Biochemist: The target is a DUF6894 family protein from Methylobacterium, possibly one domain of it: MEVHMICRFYFDLADGHTAIQDEEGVEADNYDQALRQASAEIDAMHVRGEMAGIAPYWQLVIRDENGTILSSIPLS

The starting binder is a nanobody, numbered sequentially along its chain: QVQLVESGGGSVQAGGSLRLSCAASGVTSSLDIMGWFRQAPGKQREFVAAILLASDNPYYADSVKGRFTITRDNAKNTMYLQMDSLKPEDTAVYYCNARKLRLFEGTYDYWGQGTQVTVSS

The two are predicted to dock like this:
Amino acid sequence: MEVHMICRFYFDLADGHTAIQDEEGVEADNYDQALRQASAEIDAMHVRGEMAGIAPYWQLVIRDENGTILSSIPLS
Amino acid sequence: QVQLVESGGGSVQAGGSLRLSCAASGVTSSLDIMGWFRQAPGKQREFVAAILLASDNPYYADSVKGRFTITRDNAKNTMYLQMDSLKPEDTAVYYCNARKLRLFEGTYDYWGQGTQVTVSS
């Protein structure tokens, strides 16, 4: 039986000058799971039109619980 | 939890101007973006303009850039859309929109009921 450590990841929306910080975060087993969940939700938000009006240079910035930036991915 | 009320729509001849207002009330302190969308009959709703509430940085659709100006009154939670050099293709119902962006908790989208803008040639 394998014991998994639950981690919390934070997903900020940023355009290089302004950031909308994620205060709640998301629990996931690891970074790869968190990334897959975020990517799926980004796709869903595009389909629903929720990203409309956001400049093409906006990015999703992924942070861990310590505030360490793990990656940035484009929203477009 | 957030109510949006638009005003300022009406009929105008091509080349004319209108100014739309959107007053926000309720729990507004956590909103991230306010903006305008429009929908002409038989067409999909399209983005017009938005403003980031933290910075007041505006964003515009290419079709309105240089003709429309989005602003807000910081004290009154009211957003404005100044529409100049109006064209018949601007005819649509204009909707005020406010968003609190959350990837997993669901984005909170709030919409007004819309205001009609009609531009005659």
């Amino acid at each position: 039986m394998e014991v998994h450590m639950i981690c919390r990841f934070y997903f900020d929306l940023a355009d290089g000058h302004t950031a909308i910080q994620d205060e709640e975060g998301v629990e996931a087993d690891n970074y790869d799971q968190a990334l897959r969940q975020a990517s799926a939700e980004i796709d869903a938000m595009h389909v629903r039109g929720e990203m409309a009006g956001i400049a093409p240079y906006w990015q999703l910035v992924i942070r861990d619980e310590n505030g360490t930036i793990l990656s940035s991915i484009p929203l477009s | 939890q957030v109510q949006l009320v638009e005003s300022g729509g009406g009929s105008v001849q091509a080349g004319g101007s209108l100014r739309l207002s959107c007053a926000a009330s309720g729990v507004t302190s956590s909103l991230d973006i306010m903006g305008w969308f429009r929908q002409a009959p038989g067409k999909q709703r399209e983005f017009v303009a938005a403003i980031l509430l933290a910075s007041d940085n505006p964003y515009y659709a290419d079709s309105v850039k240089g003709r429309f100006t989005i602003t807000r009154d910081n004290a009154k939670n009211t957003m404005y859309l100044q529409m100049d050099s109006l064209k018949p293709e601007d005819t649509a119902v204009y909707y005020c929109n406010a968003r609190k962006l959350r990837l997993f908790e669901g984005t909170y989208d709030y919409w007004g009921q819309g205001t009609q803008v009609t531009v005659s040639s």

Where does it sit?

Structural biologist: CDR3 lies against target F11, L13, V26 and L60 and the helix around E41, close to acidic E24 and E50. CDR1 and CDR2 meet D15, T18, I20, I54 and W58, while framework phenylalanines cover A52 and G53. All structures and binding effects here are computed, with nothing measured in an assay.

Biochemist: What does the first step, L52→I in CDR2, do?

Structural biologist: Predicted binding is about the same. Isoleucine touches target T18 and W58 just as leucine does, so moving the branch point seems to matter little. The start remains the working design.

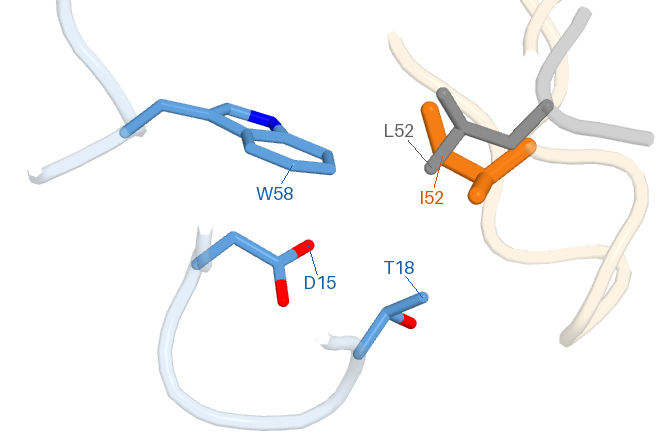
L52→I near target D15, T18 and W58, with the old side chain gray, the new one orange and target residues blue. Dashes in these pictures mark polar contacts in a single prediction; a bond that most other predictions lack is treated as absent in the text.

Biochemist: And Y59→I + L103→G?

Structural biologist: Predicted binding is weaker, so neither stays. Y59 in CDR2 hydrogen-bonds to target D15, and L103 in CDR3 nestles against F11, E41 and L60. The pair removes a hydroxyl and a whole hydrophobic side chain, but the variant cannot be placed reliably, and either could be responsible.

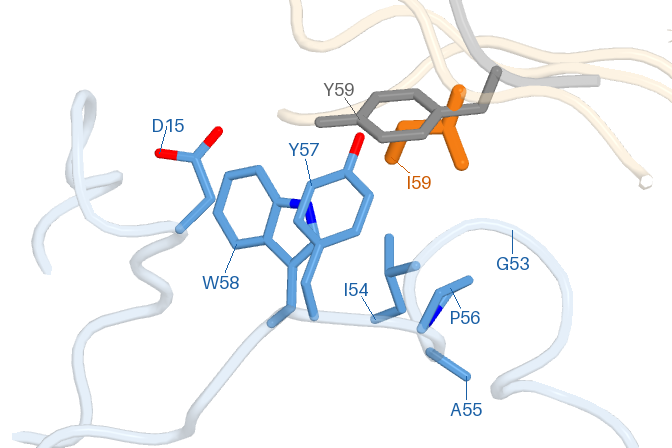
Y59→I with target D15 and the stretch from G53 to W58.

Biochemist: What about D32→M in CDR1?

Structural biologist: It weakens predicted binding and is dropped. The aspartate rests against target I20, which might seem a natural partner for methionine. With no dependable model of the new complex, the reason stays open.

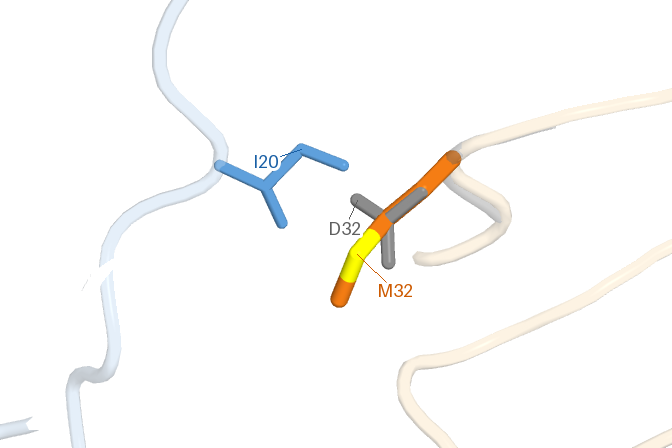
D32→M beside target I20, with the variant laid onto the earlier design's pose.

Biochemist: How does E105→R in CDR3 fare?

Structural biologist: Predicted binding is stronger. The glutamate sits near target E24, negative against negative. Arginine forms salt bridges with D22 and E24 and hydrogen-bonds to the G25 backbone. Turning repulsion into attraction probably explains the gain, even though binder Y59 loses its bond to D15. R105 joins the working design.

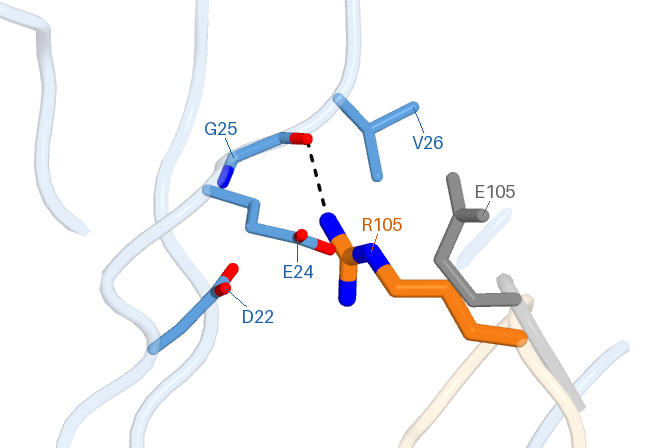
E105→R with target D22, E24, G25 and V26.

Biochemist: With that in place, what does L52→V do?

Structural biologist: It leaves predicted binding essentially unchanged. Leucine now touches target I20 and W58, and the shorter valine keeps only W58, while binder Y59 regains its bond to D15. These shifts may offset each other. Leucine stays.

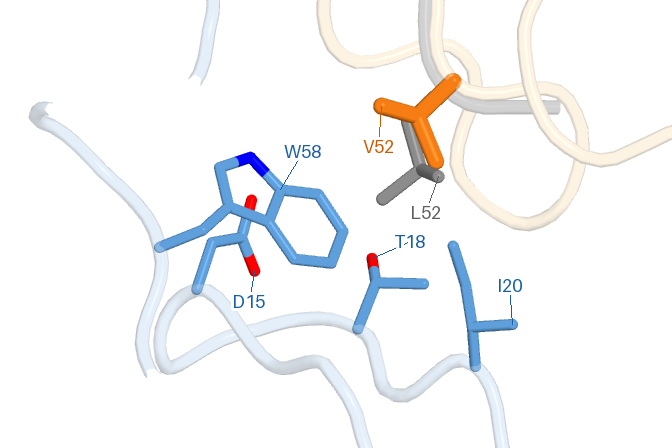
L52→V among target D15, T18, I20 and W58.

Biochemist: What comes of Y59→L + L103→N?

Structural biologist: Much weaker predicted binding, and both are discarded. In the working design, Y59 lies along target I54, A55 and P56, and L103 meets E41, M45 and L60. Losing the ring while putting a polar amide in largely greasy surroundings could be costly, but the variant's placement is too uncertain to tell.

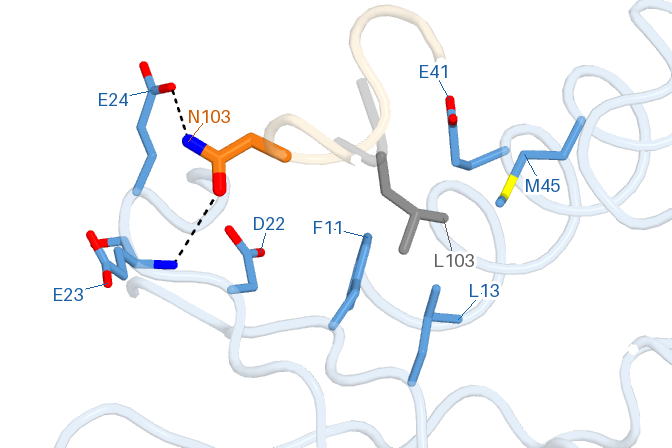
L103→N with target F11, L13, D22, E24, E41 and M45.

Biochemist: And L52→V + N57→Y, both in CDR2?

Structural biologist: Together they strengthen predicted binding and are carried forward. Valine contacts target T18 and W58. Binder N57 hydrogen-bonds to D15, whereas tyrosine leans against H17 and bonds to it, and Y59 picks up D15. Since valine alone makes little difference, the tyrosine probably supplies the gain, by itself or in concert with it.

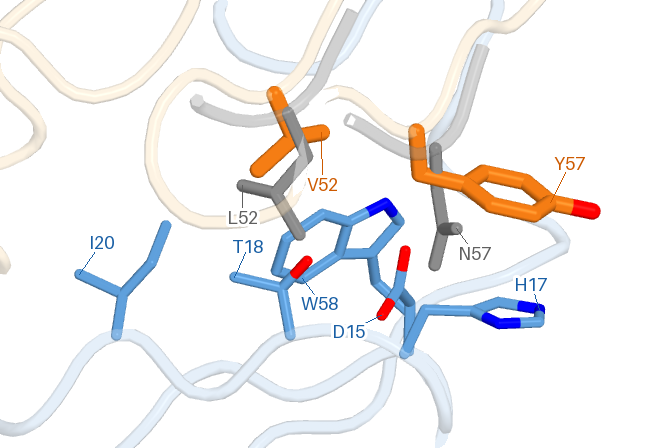
L52→V + N57→Y with target D15, H17, T18, I20 and W58.

Biochemist: What happens with Y57→F in the binder?

Structural biologist: Predicted binding holds steady. Phenylalanine loses the hydrogen bond to target H17 but still lies against it, suggesting that the ring matters more than the hydroxyl. The working design keeps tyrosine.

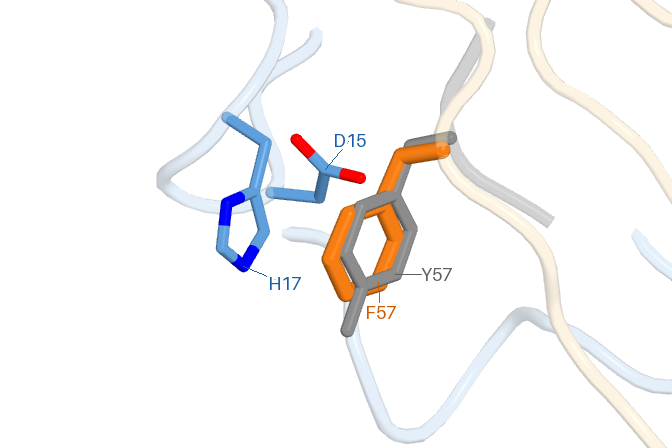
Y57→F next to target D15 and H17.

Biochemist: How about T107→I in CDR3?

Structural biologist: There is no clear change in predicted binding. Threonine touches target E50 and hydrogen-bonds to it. Isoleucine gives up that bond but also reaches M45, plausibly an even trade of polar for hydrophobic contact. Threonine is retained.

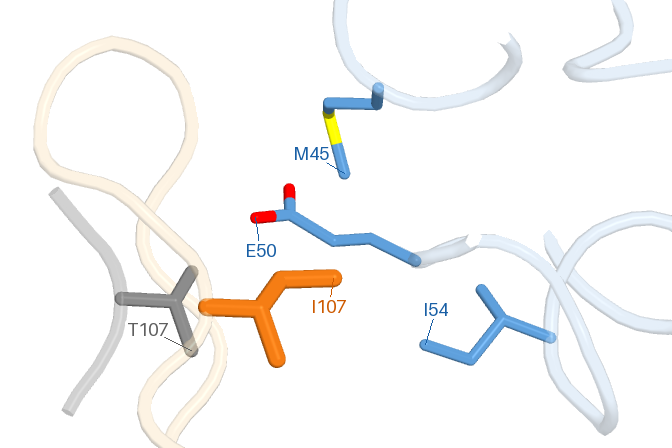
T107→I with target M45, E50 and I54.

Biochemist: What does Y59→L do on its own?

Structural biologist: Predicted binding weakens. Here the tyrosine hydrogen-bonds to target D15 and W58 and rests against target I54 and Y57. Leucine makes neither bond and only grazes G53, I54 and W58. The position seems to need the reach and polar tip of tyrosine, which stays.

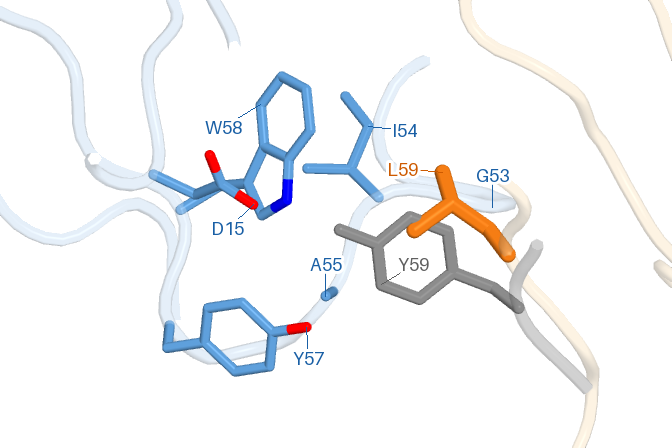
Y59→L with target D15, G53, I54, A55, Y57 and W58.

Biochemist: And S55→Q in CDR2?

Structural biologist: Weaker predicted binding, so serine remains. Its hydroxyl bonds to target T18. Glutamine still touches T18 but bonds to the A19 backbone instead, and binder Y59 loses its contacts with target Y57 and its bond to W58. The longer side chain may nudge the loop out of position.

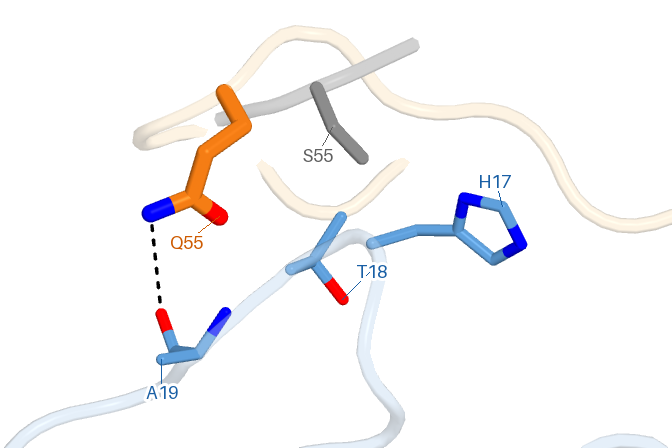
S55→Q beside target H17, T18 and A19.

Biochemist: What is the effect of R105→Y?

Structural biologist: Predicted binding becomes weaker, and arginine is kept. Tyrosine still lies against target E24, but the salt bridges to D22 and E24 and the bond to the G25 backbone disappear. Merely avoiding a negative charge seems insufficient to match a positive one.

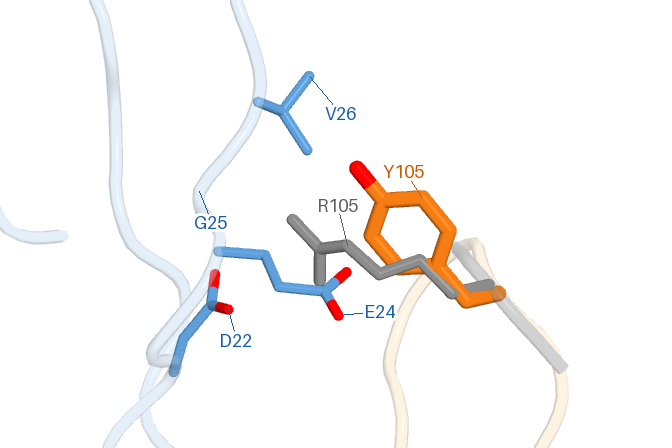
R105→Y with target D22, E24, G25 and V26.

Biochemist: How does Y59→I + L103→T turn out?

Structural biologist: The pair gives weaker predicted binding and is set aside. Isoleucine keeps only target Y57, losing the bonds to D15 and W58. Threonine bonds to the F11 backbone and touches F11 and L13, but lacks leucine's reach to E41, M45 and L60. Both positions lose contacts, so their shares cannot be separated.

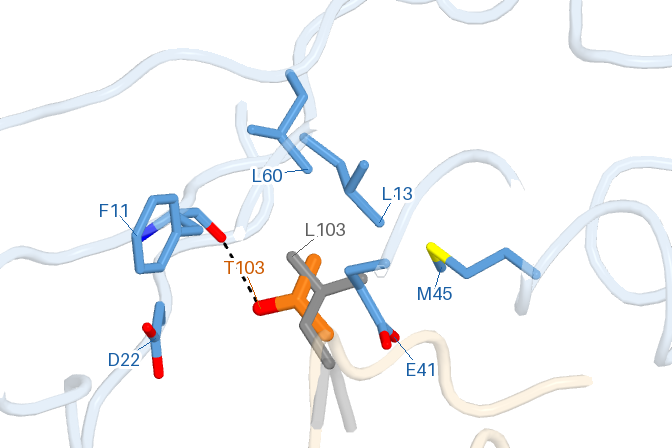
L103→T with target F11, L13, D22, E41, M45 and L60.

Biochemist: What about D32→S + V52→L?

Structural biologist: Predicted binding is far weaker, and neither is adopted. Serine still touches target I20, and leucine meets T18 and W58 as valine does. Binder R99 loses contact with G49 and E50, and L103 with L13, but the contacts hardly explain so large a drop. The earlier tolerance at 52 casts suspicion on D32→S, without isolating it.

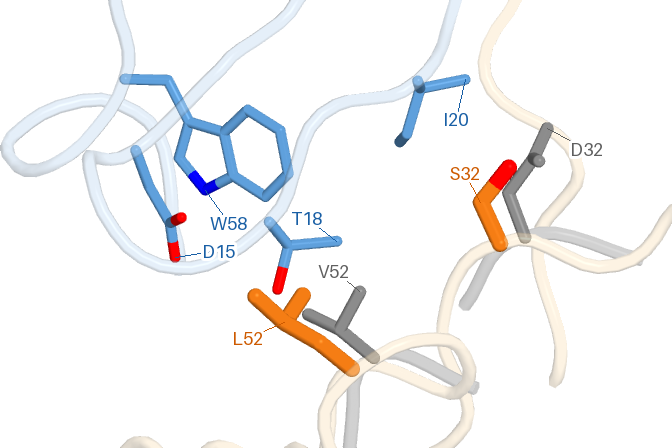
D32→S + V52→L near target D15, T18, I20 and W58.

Biochemist: And R99→W in CDR3?

Structural biologist: That makes predicted binding stronger, and W99 enters the working design. Arginine hydrogen-bonds to the backbone of target G49 and E50. Tryptophan gives up those bonds and lies against E50 and M51, while binder I33 gains contact with I54. A broad ring apparently suits this loop better than a positive charge, despite the glutamate nearby.

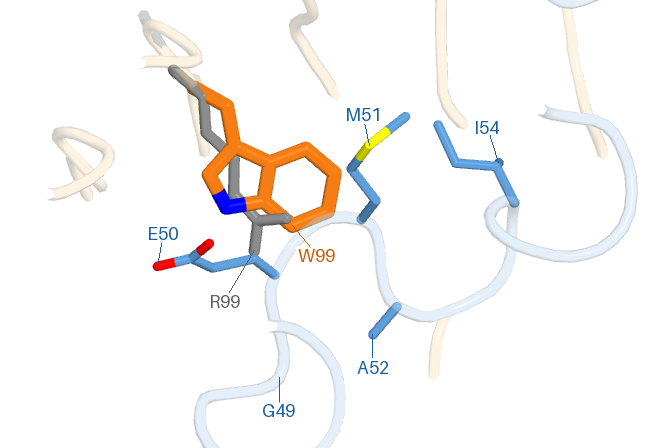
R99→W with target G49, E50, M51, A52 and I54.

Biochemist: What does A54→R in CDR2 do?

Structural biologist: Predicted binding is much as before. Alanine only brushes target T18, while arginine settles against it and bonds to the A19 backbone. The cost of ordering a long, flexible side chain may cancel that benefit. Alanine stays.

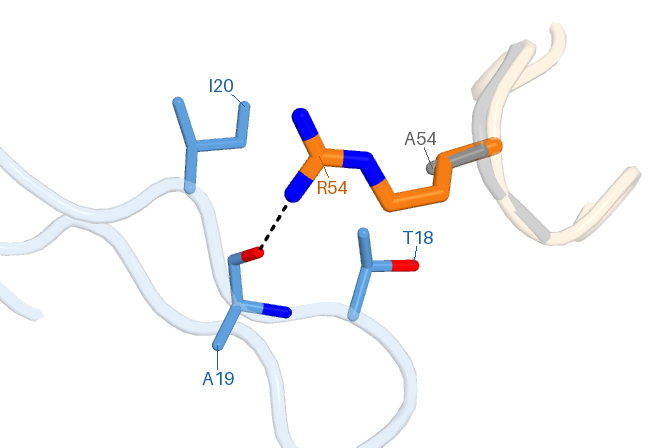
A54→R beside target T18, A19 and I20.

Biochemist: And F104→H + R105→W in CDR3?

Structural biologist: Predicted binding is weaker, so both are left out. Phenylalanine sits among target F11, V26, Q37 and E41. Histidine keeps much of that and hydrogen-bonds to D22 and E41, but loses Q37. Tryptophan touches E24 without arginine's salt bridge or its bond to G25. The lost charge is a plausible cause, as with R105→Y, though histidine's own effect is unresolved.

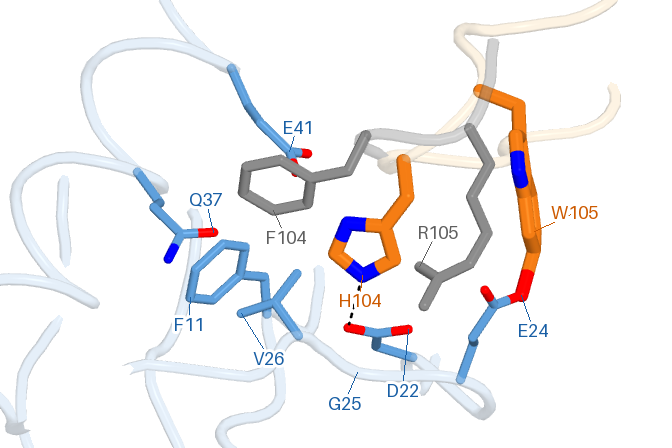
F104→H + R105→W with target F11, D22, E24, G25, V26, Q37 and E41.

Biochemist: Which design is best overall?

Structural biologist: The one carrying L52→V + N57→Y + R99→W + E105→R. Its predicted binding is far stronger than the start's, with moderate confidence in the modelled interface. Its sequence is: QVQLVESGGGSVQAGGSLRLSCAASGVTSSLDIMGWFRQAPGKQREFVAAIVLASDYPYYADSVKGRFTITRDNAKNTMYLQMDSLKPEDTAVYYCNAWKLRLFRGTYDYWGQGTQVTVSS

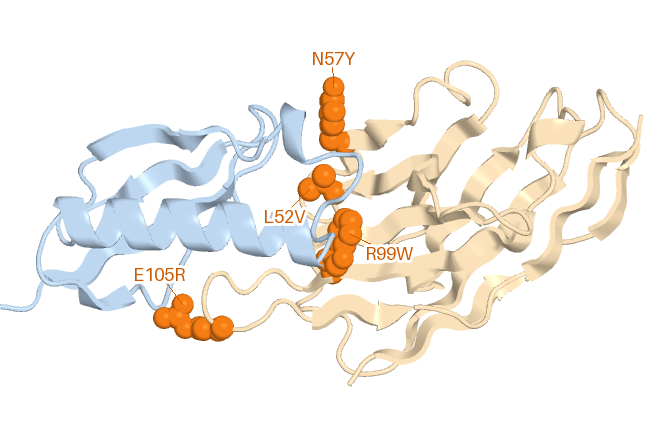
The whole final complex, with the target pale blue, the binder pale orange and side chains that differ from the start as orange spheres.

Biochemist: So what does this target want from a binder?

Structural biologist: The predictions favor a positive charge at binder 105, facing target D22 and E24, and aromatic rings at 57, against H17, and at 99, against E50 and M51. They also favor tyrosine at 59, reaching D15 and I54. Binder L103 and F104 cover the largely hydrophobic patch of F11, L13, V26, M45 and L60. Keeping them looks prudent, although they change only in paired replacements.

There is latitude at 52, where leucine, isoleucine and valine fare alike, and at 54 and 107. The predictions argue against an acidic or aromatic residue at 105, an aliphatic one at 59, glutamine in place of the small serine at 55, and, for reasons still unclear, replacing D32. An extra hydrogen bond or contact alone does not guarantee stronger predicted binding.